# Fitting a nanobody to an acyl carrier protein

This site poses a problem of mixed chemistry. Leucines and alanines lie among acidic side chains, a few basic ones and exposed loop backbone, so a binder must cover nonpolar surface without stranding charges. The target is an acyl carrier protein from Pseudomonadota, and the binder is a nanobody.

Target sequence: MEQVIDKALSDEAIVALLKRAYQFAKPEQADAAGRLTLDSTVESLGIDSLAALEMSGFVEEELDLHFQDDELVAIRSMRDLATLMRKHLDRRH

Starting nanobody: QVQLVESGGGLVQVGGSLRLSCVVSGSIRKVFLLGWYRQAPGKRREMVADIVGDEDKVYAGSVKGRFTISRDNAKKTSYLQMNNVKPEDTGVYYCRLLRRTDYWGQGTQVTVSS

Predicted starting complex, target first:
């Protein structure tokens, strides 16, 4: 039996981080930050190009990650960003 | 380099309490996401609690209401308060710092006896 160490970051922890990233990028949108879920879309959150850069930069700095431009342009929802985060956090796979 | 050192493990009676500590040291300036994981012999290492930033806490269902994670940022220390412990809480408890490189402590043994 292969022993697997569970390295997955929980959805709840990811959402907590993304709420903080969103609030960093849009400090005046506290209500929207509080309602953020993985199903929230870039459009529904009103994320323009600047906010997208600020959110991704926040995540990169906090977790020591480096997203490529082609990965970022593909993001349509918070779930897409969560998937990208998990991809980079799983360095052994 | 970054080091995580757990302490506070030991023998505790069913229904008792124990407090674990994890000190993060070394050349890391941000300590944003800390967690506690545990592993019983022959089982997967499982999440017990995560703390994101200062106040966002996440718990495994099996410990919710009994365990509390907290942190002291000045000391770069995470705490796990274990109350009303049960035999299934027996295992090695690991502190985790999540970044691109996962940092783990060496673990501290908790044994719950009847």
């Amino acid at each position: 039996m292969e022993q697997v160490i569970d390295k997955a970051l929980s959805d709840e922890a990811i959402v907590a981080l993304l709420k903080r990233a969103y609030q960093f990028a849009k400090p005046e949108q506290a209500d929207a930050a509080g309602r953020l879920t993985l199903d929230s879309t870039v459009e529904s959150l009103g994320i323009d190009s600047l906010a997208a850069l600020e959110m991704s930069g926040f995540v990169e700095e906090e977790l020591d990650l480096h997203f490529q431009d082609d990965e970022l342009v593909a993001i349509r929802s918070m779930r897409d960003l969560a998937t990208l985060m998990r991809k980079h956090l799983d360095r052994r796979h | 380099q970054v080091q995580l050192v757990e302490s506070g493990g030991g023998l505790v009676q069913v229904g008792g309490s124990l407090r674990l500590s994890c000190v993060v040291s070394g050349s890391i300036r941000k300590v944003f996401l800390l967690g506690w994981y545990r592993q019983a012999p022959g089982k997967r290492r499982e999440m017990v609690a995560d703390i994101v930033g200062d106040e966002d806490k996440v718990y495994a269902g099996s410990v919710k209401g009994r365990f509390t994670i907290s942190r002291d940022n000045a000391k770069k220390t995470s705490y796990l308060q274990m109350n009303n412990v049960k035999p299934e809480d027996t295992g090695v408890y690991y502190c985790r710092l999540l970044r691109r490189t996962d940092y783990w402590g060496q673990g501290t043994q908790v044994t719950v006896s009847s």

Numbering runs sequentially along each chain, not by an antibody scheme. Every structure here is a model, and every outcome is computed from such models rather than measured.

## The CDR1 contact and the base of CDR3

Trial 1 combines F32L and D102A. In CDR1, Phe32 rests against target Leu17, Arg20 and Glu62, while Asp102 in CDR3 forms a salt bridge with target Arg92. Given these replacements, predicted binding rises. Leu32 keeps the same neighbours, Ala102 has no lasting contact, and binder Arg99 gains a hydrogen bond to the backbone of target Glu61. Removing an acid near an acidic surface may help, but neither replacement can be credited alone. Both are carried forward.

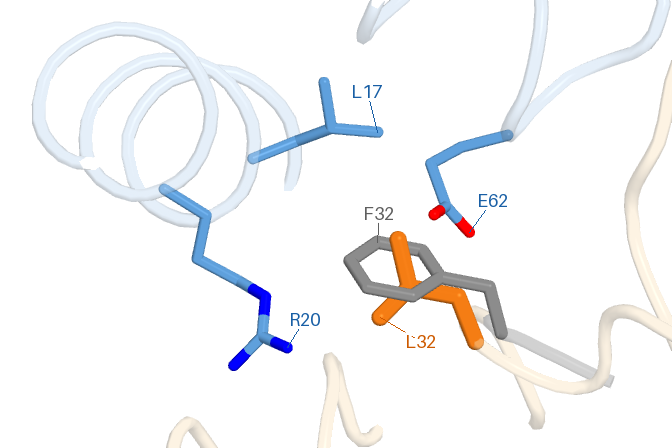
F32L beside target Leu17, Arg20 and Glu62, with the old side chain gray, the new one orange and target residues blue. In every panel, a dashed line is a polar contact in that particular model; only those that persist from model to model count as bonds in the text.

Trial 2 makes A102S, at the alanine that has no stable partner. For predicted binding, it is beneficial. Ser102 hydrogen-bonds to target Asp90 through both side chain and backbone. Binder Arg96 also pairs with that aspartate, and framework Arg45 reaches target Val4. A small hydroxyl probably suits the carboxylate better than a methyl does, and the serine is kept.

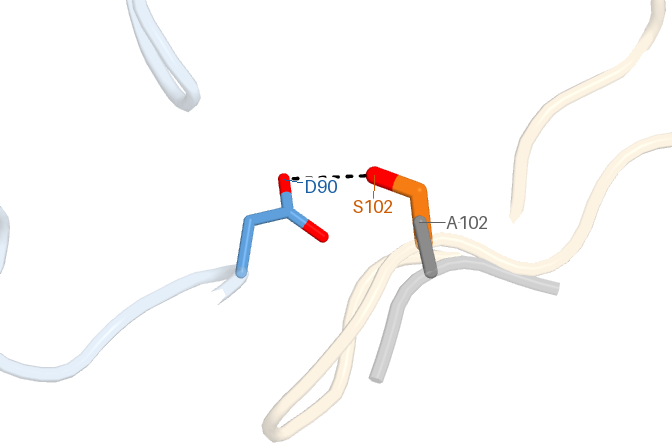
A102S beside target Asp90.

## CDR1 and CDR2 along the target helices

Trial 3 introduces D50W, G53D and R96Y. In CDR2, Asp50 grazes target Leu9 and Ala13, and Gly53 grazes target Arg20. In CDR3, Arg96 bonds to the backbone of target Ala8 and pairs with target Asp90. With these in place, the binder is predicted to fall far short of the best design so far. No reliable pose emerges. Added bulk or the loss of the arginine could be responsible, and the set is discarded.

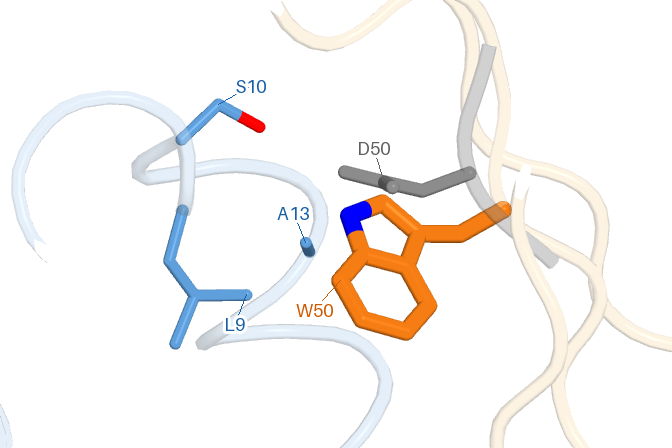
D50W beside target Leu9, Ser10 and Ala13.

Trial 4 makes K30I, L32W and V58D. Lys30 lies against target Glu61 and forms a salt bridge with Glu62. Leu32 touches target Leu17, Arg20 and Glu62, and Val58 touches target Glu12 and Ala13. If these replacements were made, binding would probably be severely compromised. The complex cannot be modelled with confidence. Removing a positive charge and adding a negative one, each beside a glutamate, are plausible causes.

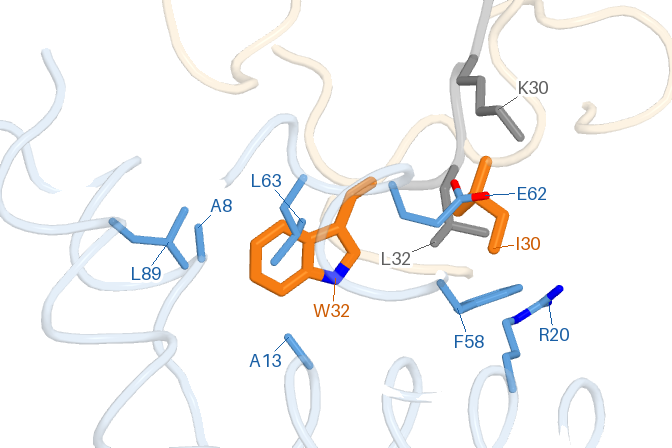
L32W and K30I, with target residues including Arg20, Phe58, Glu62 and Leu63.

Trial 5 combines K30N, L32Y and D56N. Lys30 and Leu32 start with the contacts just described, and Asp56 in CDR2 rests on target Ala16. Predicted binding drops sharply, and the binder's placement becomes uncertain. As in trial 4, the lysine that pairs with target Glu62 is gone, which makes it a suspect without proving the case.

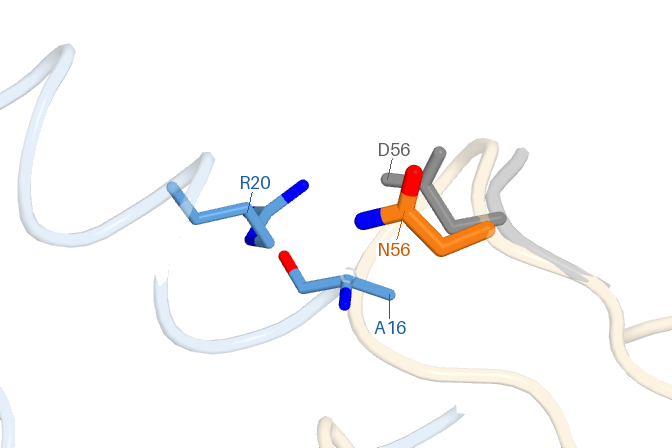
D56N laid onto the earlier design's pose, beside target Ala16 and Arg20.

Trial 6 makes G53R alone, where the glycine just brushes target Arg20. For modelled binding, it is strongly detrimental, and no dependable pose is found. A long cation may crowd the helix and repel that arginine, or the loop may need glycine's backbone freedom.

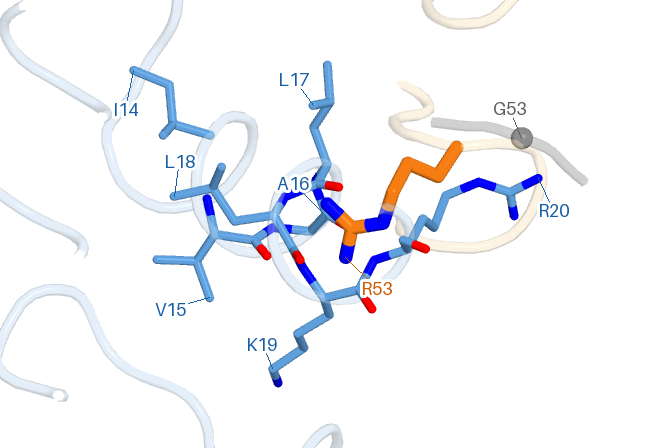
G53R laid onto the earlier design's pose, beside the target stretch from Ile14 to Arg20.

## CDR3 and its neighbours

Trial 7 makes L98F in CDR3, where the leucine nestles against target Leu9 and Leu89. With it in place, the binder is predicted to underperform the best design so far by a wide margin. Phe98 retains only target Leu9. New contacts appear, including a salt bridge from binder Asp56 to target Arg20, but binder Lys30 leaves target Glu61 and binder Arg45 leaves target Val4 and Ile5. The ring seems to shift the interface rather than fit between the leucines.

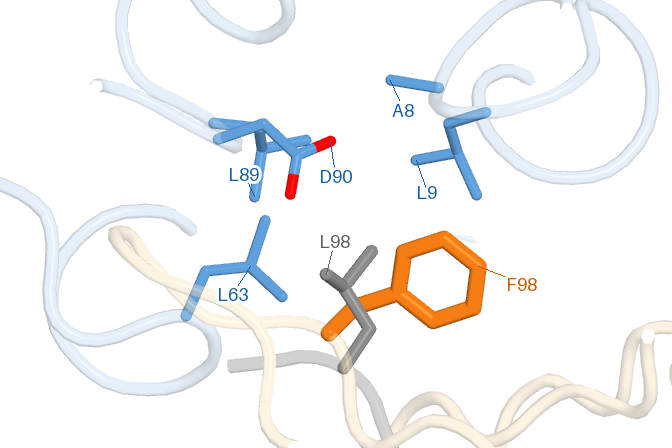
L98F, with target residues including Leu9, Leu63 and Leu89.

Trial 8 combines L32Y, Y59N and R100G. Leu32 touches target Leu17, Arg20 and Glu62, and Tyr59 has no persistent contact. Arg100 lies against target Asp64 and Leu65, with backbone hydrogen bonds to target Leu63 and Asp90. If these replacements were made, binding would probably be greatly improved.

Tyr32 now meets target Leu17, Phe58 and Glu62, Asn59 has no partner, and Gly100 keeps the backbone bond to target Leu63. Binder Leu33 gains target Leu63, framework Tyr37 bonds to the backbone of target Ala8, and binder Asp56 pairs with target Arg20. The bonds to target Asp90 disappear, including those from Ser102. The binder appears to have reseated itself, though this trial cannot apportion credit. It does show that Tyr32, also present in trial 5, can be accommodated. All three replacements are carried forward.

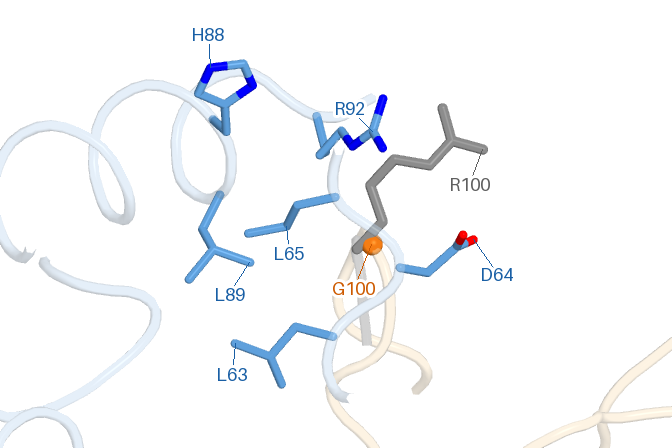
R100G, with target residues including Leu63, Asp64 and Leu65.

Trial 9 makes R99N and S102T. Arg99 donates hydrogen bonds to the backbone of target Glu61 and Glu62 and rests on Asp64, while Ser102 no longer has a regular partner. Predicted binding drops steeply, with no trustworthy pose. The shorter, neutral asparagine is the likelier cause, although the threonine cannot be excluded.

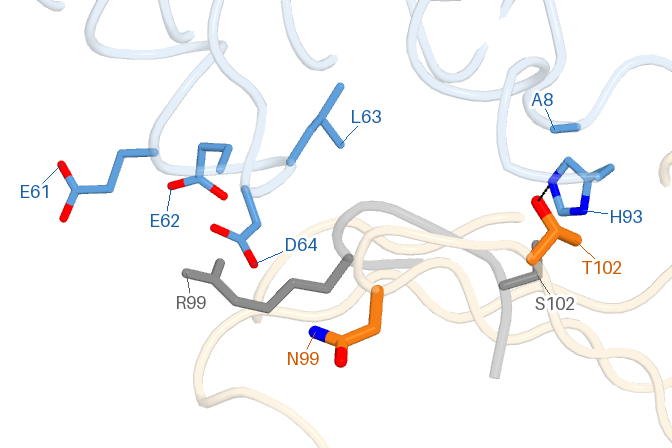
R99N and S102T, with target residues including Glu61, Glu62 and Asp64.

## Around target Glu12, Arg20 and the acidic stretch

Trial 10 pairs R29L with D56Q. Arg29 in CDR1 forms a salt bridge with target Glu61, while Asp56 rests on target Ala16 and pairs with Arg20. For predicted binding, the combination is highly detrimental. Leu29 finds no partner, and Gln56 merely leans on target Arg20. Binder Tyr32 also loses target Leu17 and Phe58, and binder Lys30 loses its packing on target Glu62. Removing both charge pairs may loosen the contacts between them.

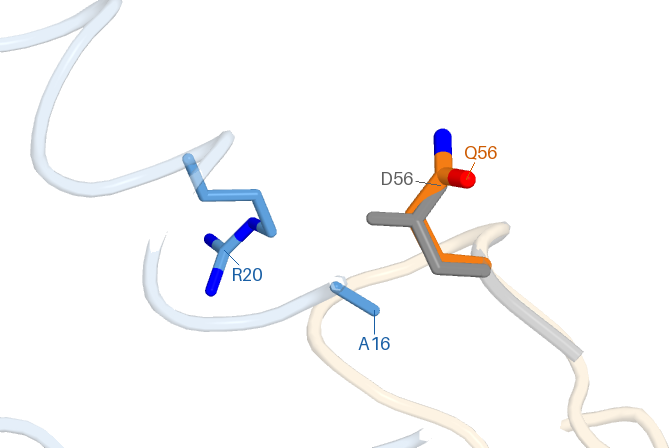
D56Q beside target Ala16 and Arg20.

Trial 11 makes D56F alone, changing the same aspartate that meets target Ala16 and Arg20. With it in place, the binder is expected to trail the best design so far badly. Phe56 still touches target Ala16, and binder Leu98 gains target Ala8, but the salt bridge is gone. Nonpolar packing apparently cannot stand in for that charge pair.

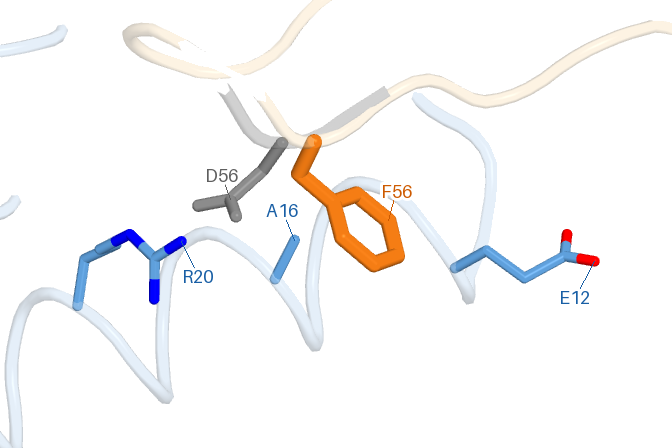
D56F beside target Glu12, Ala16 and Arg20.

Trial 12 makes V58I, where the valine sits against target Glu12 and Ala13. If this replacement were made, binding would probably be almost untouched. Ile58 has the same partners, and binder Leu98 picks up target Ala8. The extra carbon seems to be tolerated without being useful, so the valine stays.

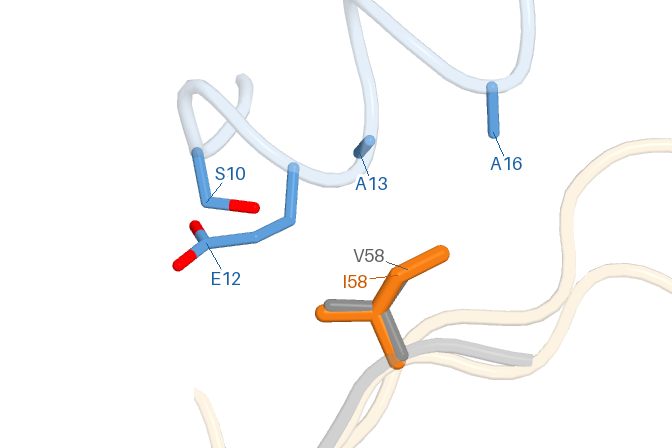
V58I beside target Ser10, Glu12, Ala13 and Ala16.

Trial 13 makes G100R, restoring arginine where glycine shares a backbone hydrogen bond with target Leu63. Given this replacement, predicted binding drops heavily. Arg100 keeps that bond and adds packing and a salt bridge with target Asp64, yet binder Tyr37 loses its bond to target Ala8. This reversal isolates glycine as important to the trial 8 design, perhaps because it lets CDR3 sit closer. An extra salt bridge does not guarantee a better interface.

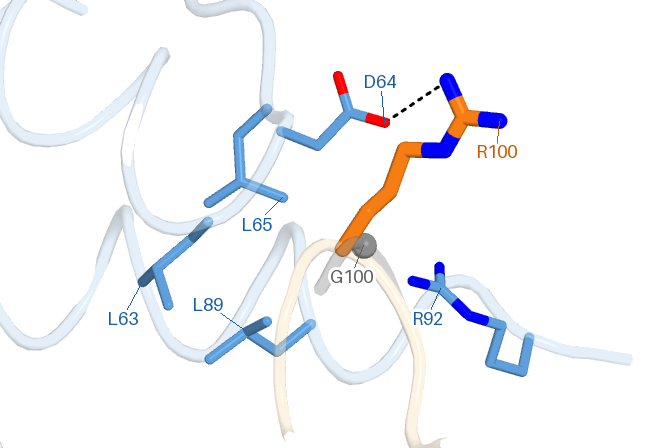
G100R, with target residues including Leu63, Asp64 and Leu65.

Trial 14 makes D56L, again at the aspartate beside target Ala16 and Arg20. For computed binding, it is very detrimental, and the model settles on no convincing pose. Leucine is close to aspartate in size and branching, which suggests that the carboxylate is what matters.

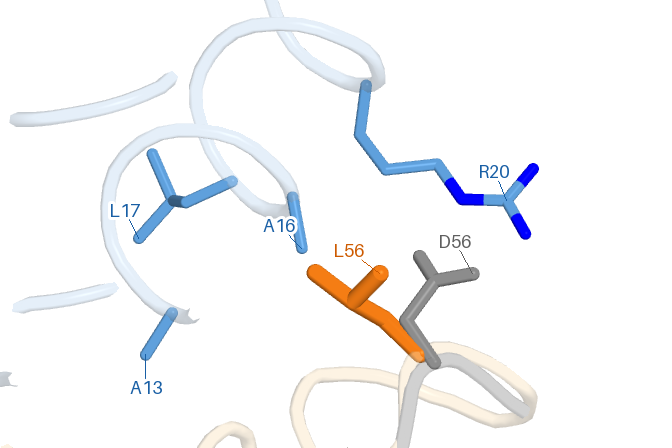
D56L laid onto the earlier design's pose, beside target Ala13, Ala16, Leu17 and Arg20.

## The leucine patch and its polar edges

Trial 15 makes L98I, at the leucine touching target Leu9 and Leu89. With it in place, the binder is predicted to underperform the best design so far by a large amount. Ile98 keeps both partners, and binder Arg99 gains target Leu63. However, binder Tyr37 and Arg96 lose their bonds to target Ala8, and framework Arg44 loses its salt bridge with target Asp6. Branching nearer the backbone may displace this target loop. Together with trial 7, this suggests that shape matters as well as hydrophobicity.

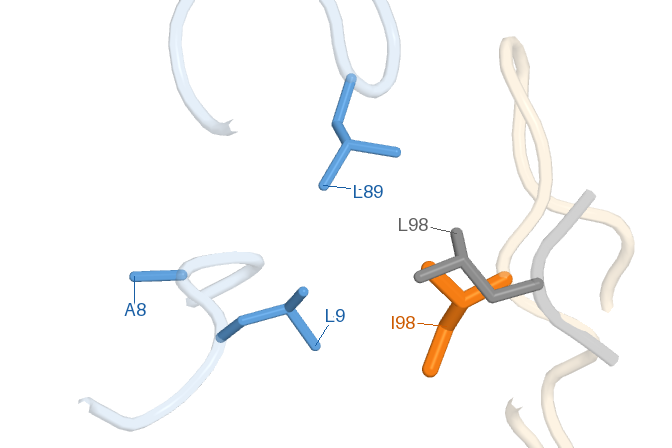
L98I beside target Ala8, Leu9 and Leu89.

Trial 16 combines V58S, R96Q and G100A. Val58 touches target Glu12 and Ala13, Arg96 bonds to the backbone of target Ala8, and Gly100 to that of target Leu63. If these replacements were made, binding would probably be badly compromised. No credible pose remains. Lost packing, a shorter hydrogen-bond donor and a stiffer loop could each contribute.

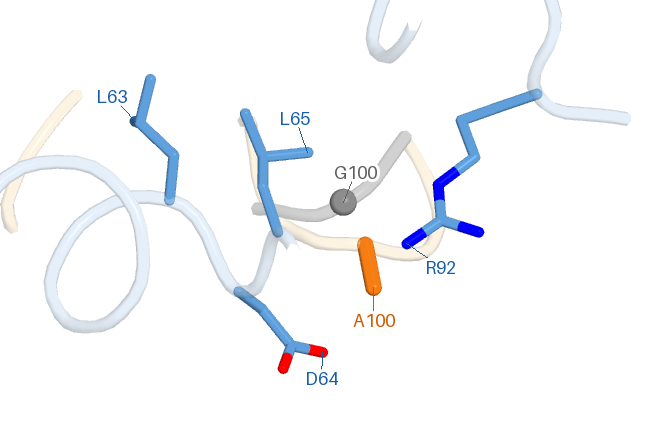
G100A laid onto the earlier design's pose, beside target Leu63, Asp64, Leu65 and Arg92.

Trial 17 introduces L33F, D50W and D56F. Leu33 contacts target Leu9 and Leu63, Asp50 skims target Leu9 and Ala13, and Asp56 meets target Ala16 and Arg20. Predicted binding falls a long way, and the docking is unresolved. D56F is already costly in the trial 11 prediction, so little can be concluded about the other rings.

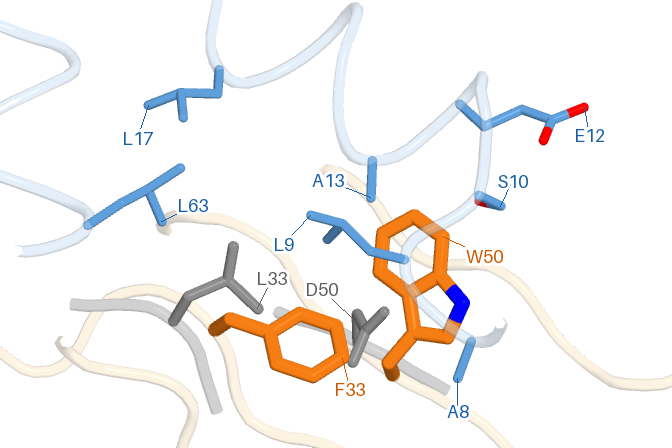
L33F and D50W, with target residues including Leu9, Ala13 and Leu63.

Trial 18 makes R99D, at the arginine that bonds to the backbone of target Glu61 and Glu62 and lies on Asp64. For predicted binding, it is severely detrimental, with no well-defined complex. Aspartate cannot donate those hydrogen bonds and probably repels the surrounding acids. With trial 9, this points to a need for a long, positive donor.

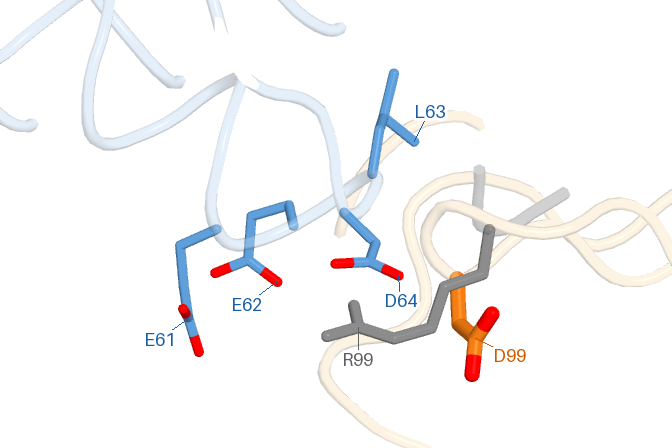
R99D laid onto the earlier design's pose, beside target Glu61, Glu62, Leu63 and Asp64.

Trial 19 makes R29F, at the arginine paired with target Glu61. With it in place, the binder is predicted to fall well behind the best design so far. Phe29 makes no lasting contact, binder Lys30 leaves target Glu61, and binder Tyr37 loses its bond to target Ala8. As with leucine in trial 10, a nonpolar side chain seems to have nothing to offer this glutamate.

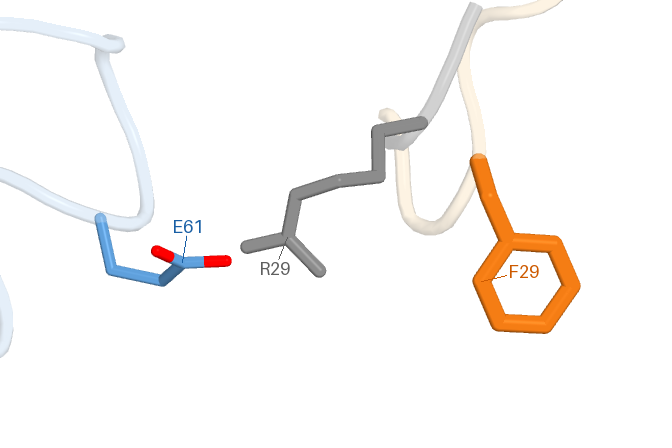
R29F beside target Glu61.

## The whole interface

The best design overall comes from trial 8 and differs from the start by F32Y, Y59N, R100G and D102S. Its modelled interface is confident, and its predicted binding is far better than that of the starting nanobody.

Final sequence: QVQLVESGGGLVQVGGSLRLSCVVSGSIRKVYLLGWYRQAPGKRREMVADIVGDEDKVNAGSVKGRFTISRDNAKKTSYLQMNNVKPEDTGVYYCRLLRGTSYWGQGTQVTVSS

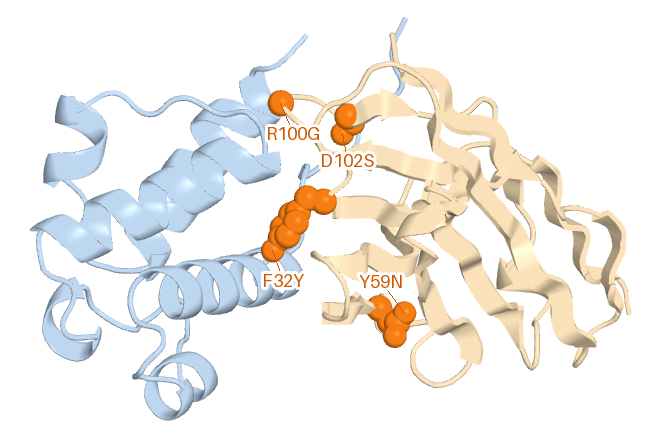
The final complex, with the target pale blue, the binder pale orange and the side chains that differ from the start as orange spheres.

The predictions favor a closely fitted nonpolar centre. Binder Leu98 lies on target Leu9 and Leu89, and neither phenylalanine nor isoleucine substitutes for it. Binder Leu33 and Tyr32 cover target Leu63, Leu17 and Phe58, although their individual contributions are not isolated. Binder position 58 accepts valine or isoleucine.

Around that centre, they favor matched charges: binder Arg29, Lys30 and Arg99 facing target Glu61, Glu62 and Asp64, and binder Asp56 facing target Arg20. The evidence for Lys30 comes only from combined replacements. They also favor glycine at binder positions 53 and 100, and keeping the bonds from binder Tyr37 and Arg96 to the backbone of target Ala8.

They disfavor nonpolar side chains in place of the charge pairs, an acid at binder position 99, and arginine at either glycine, even when it offers a new salt bridge.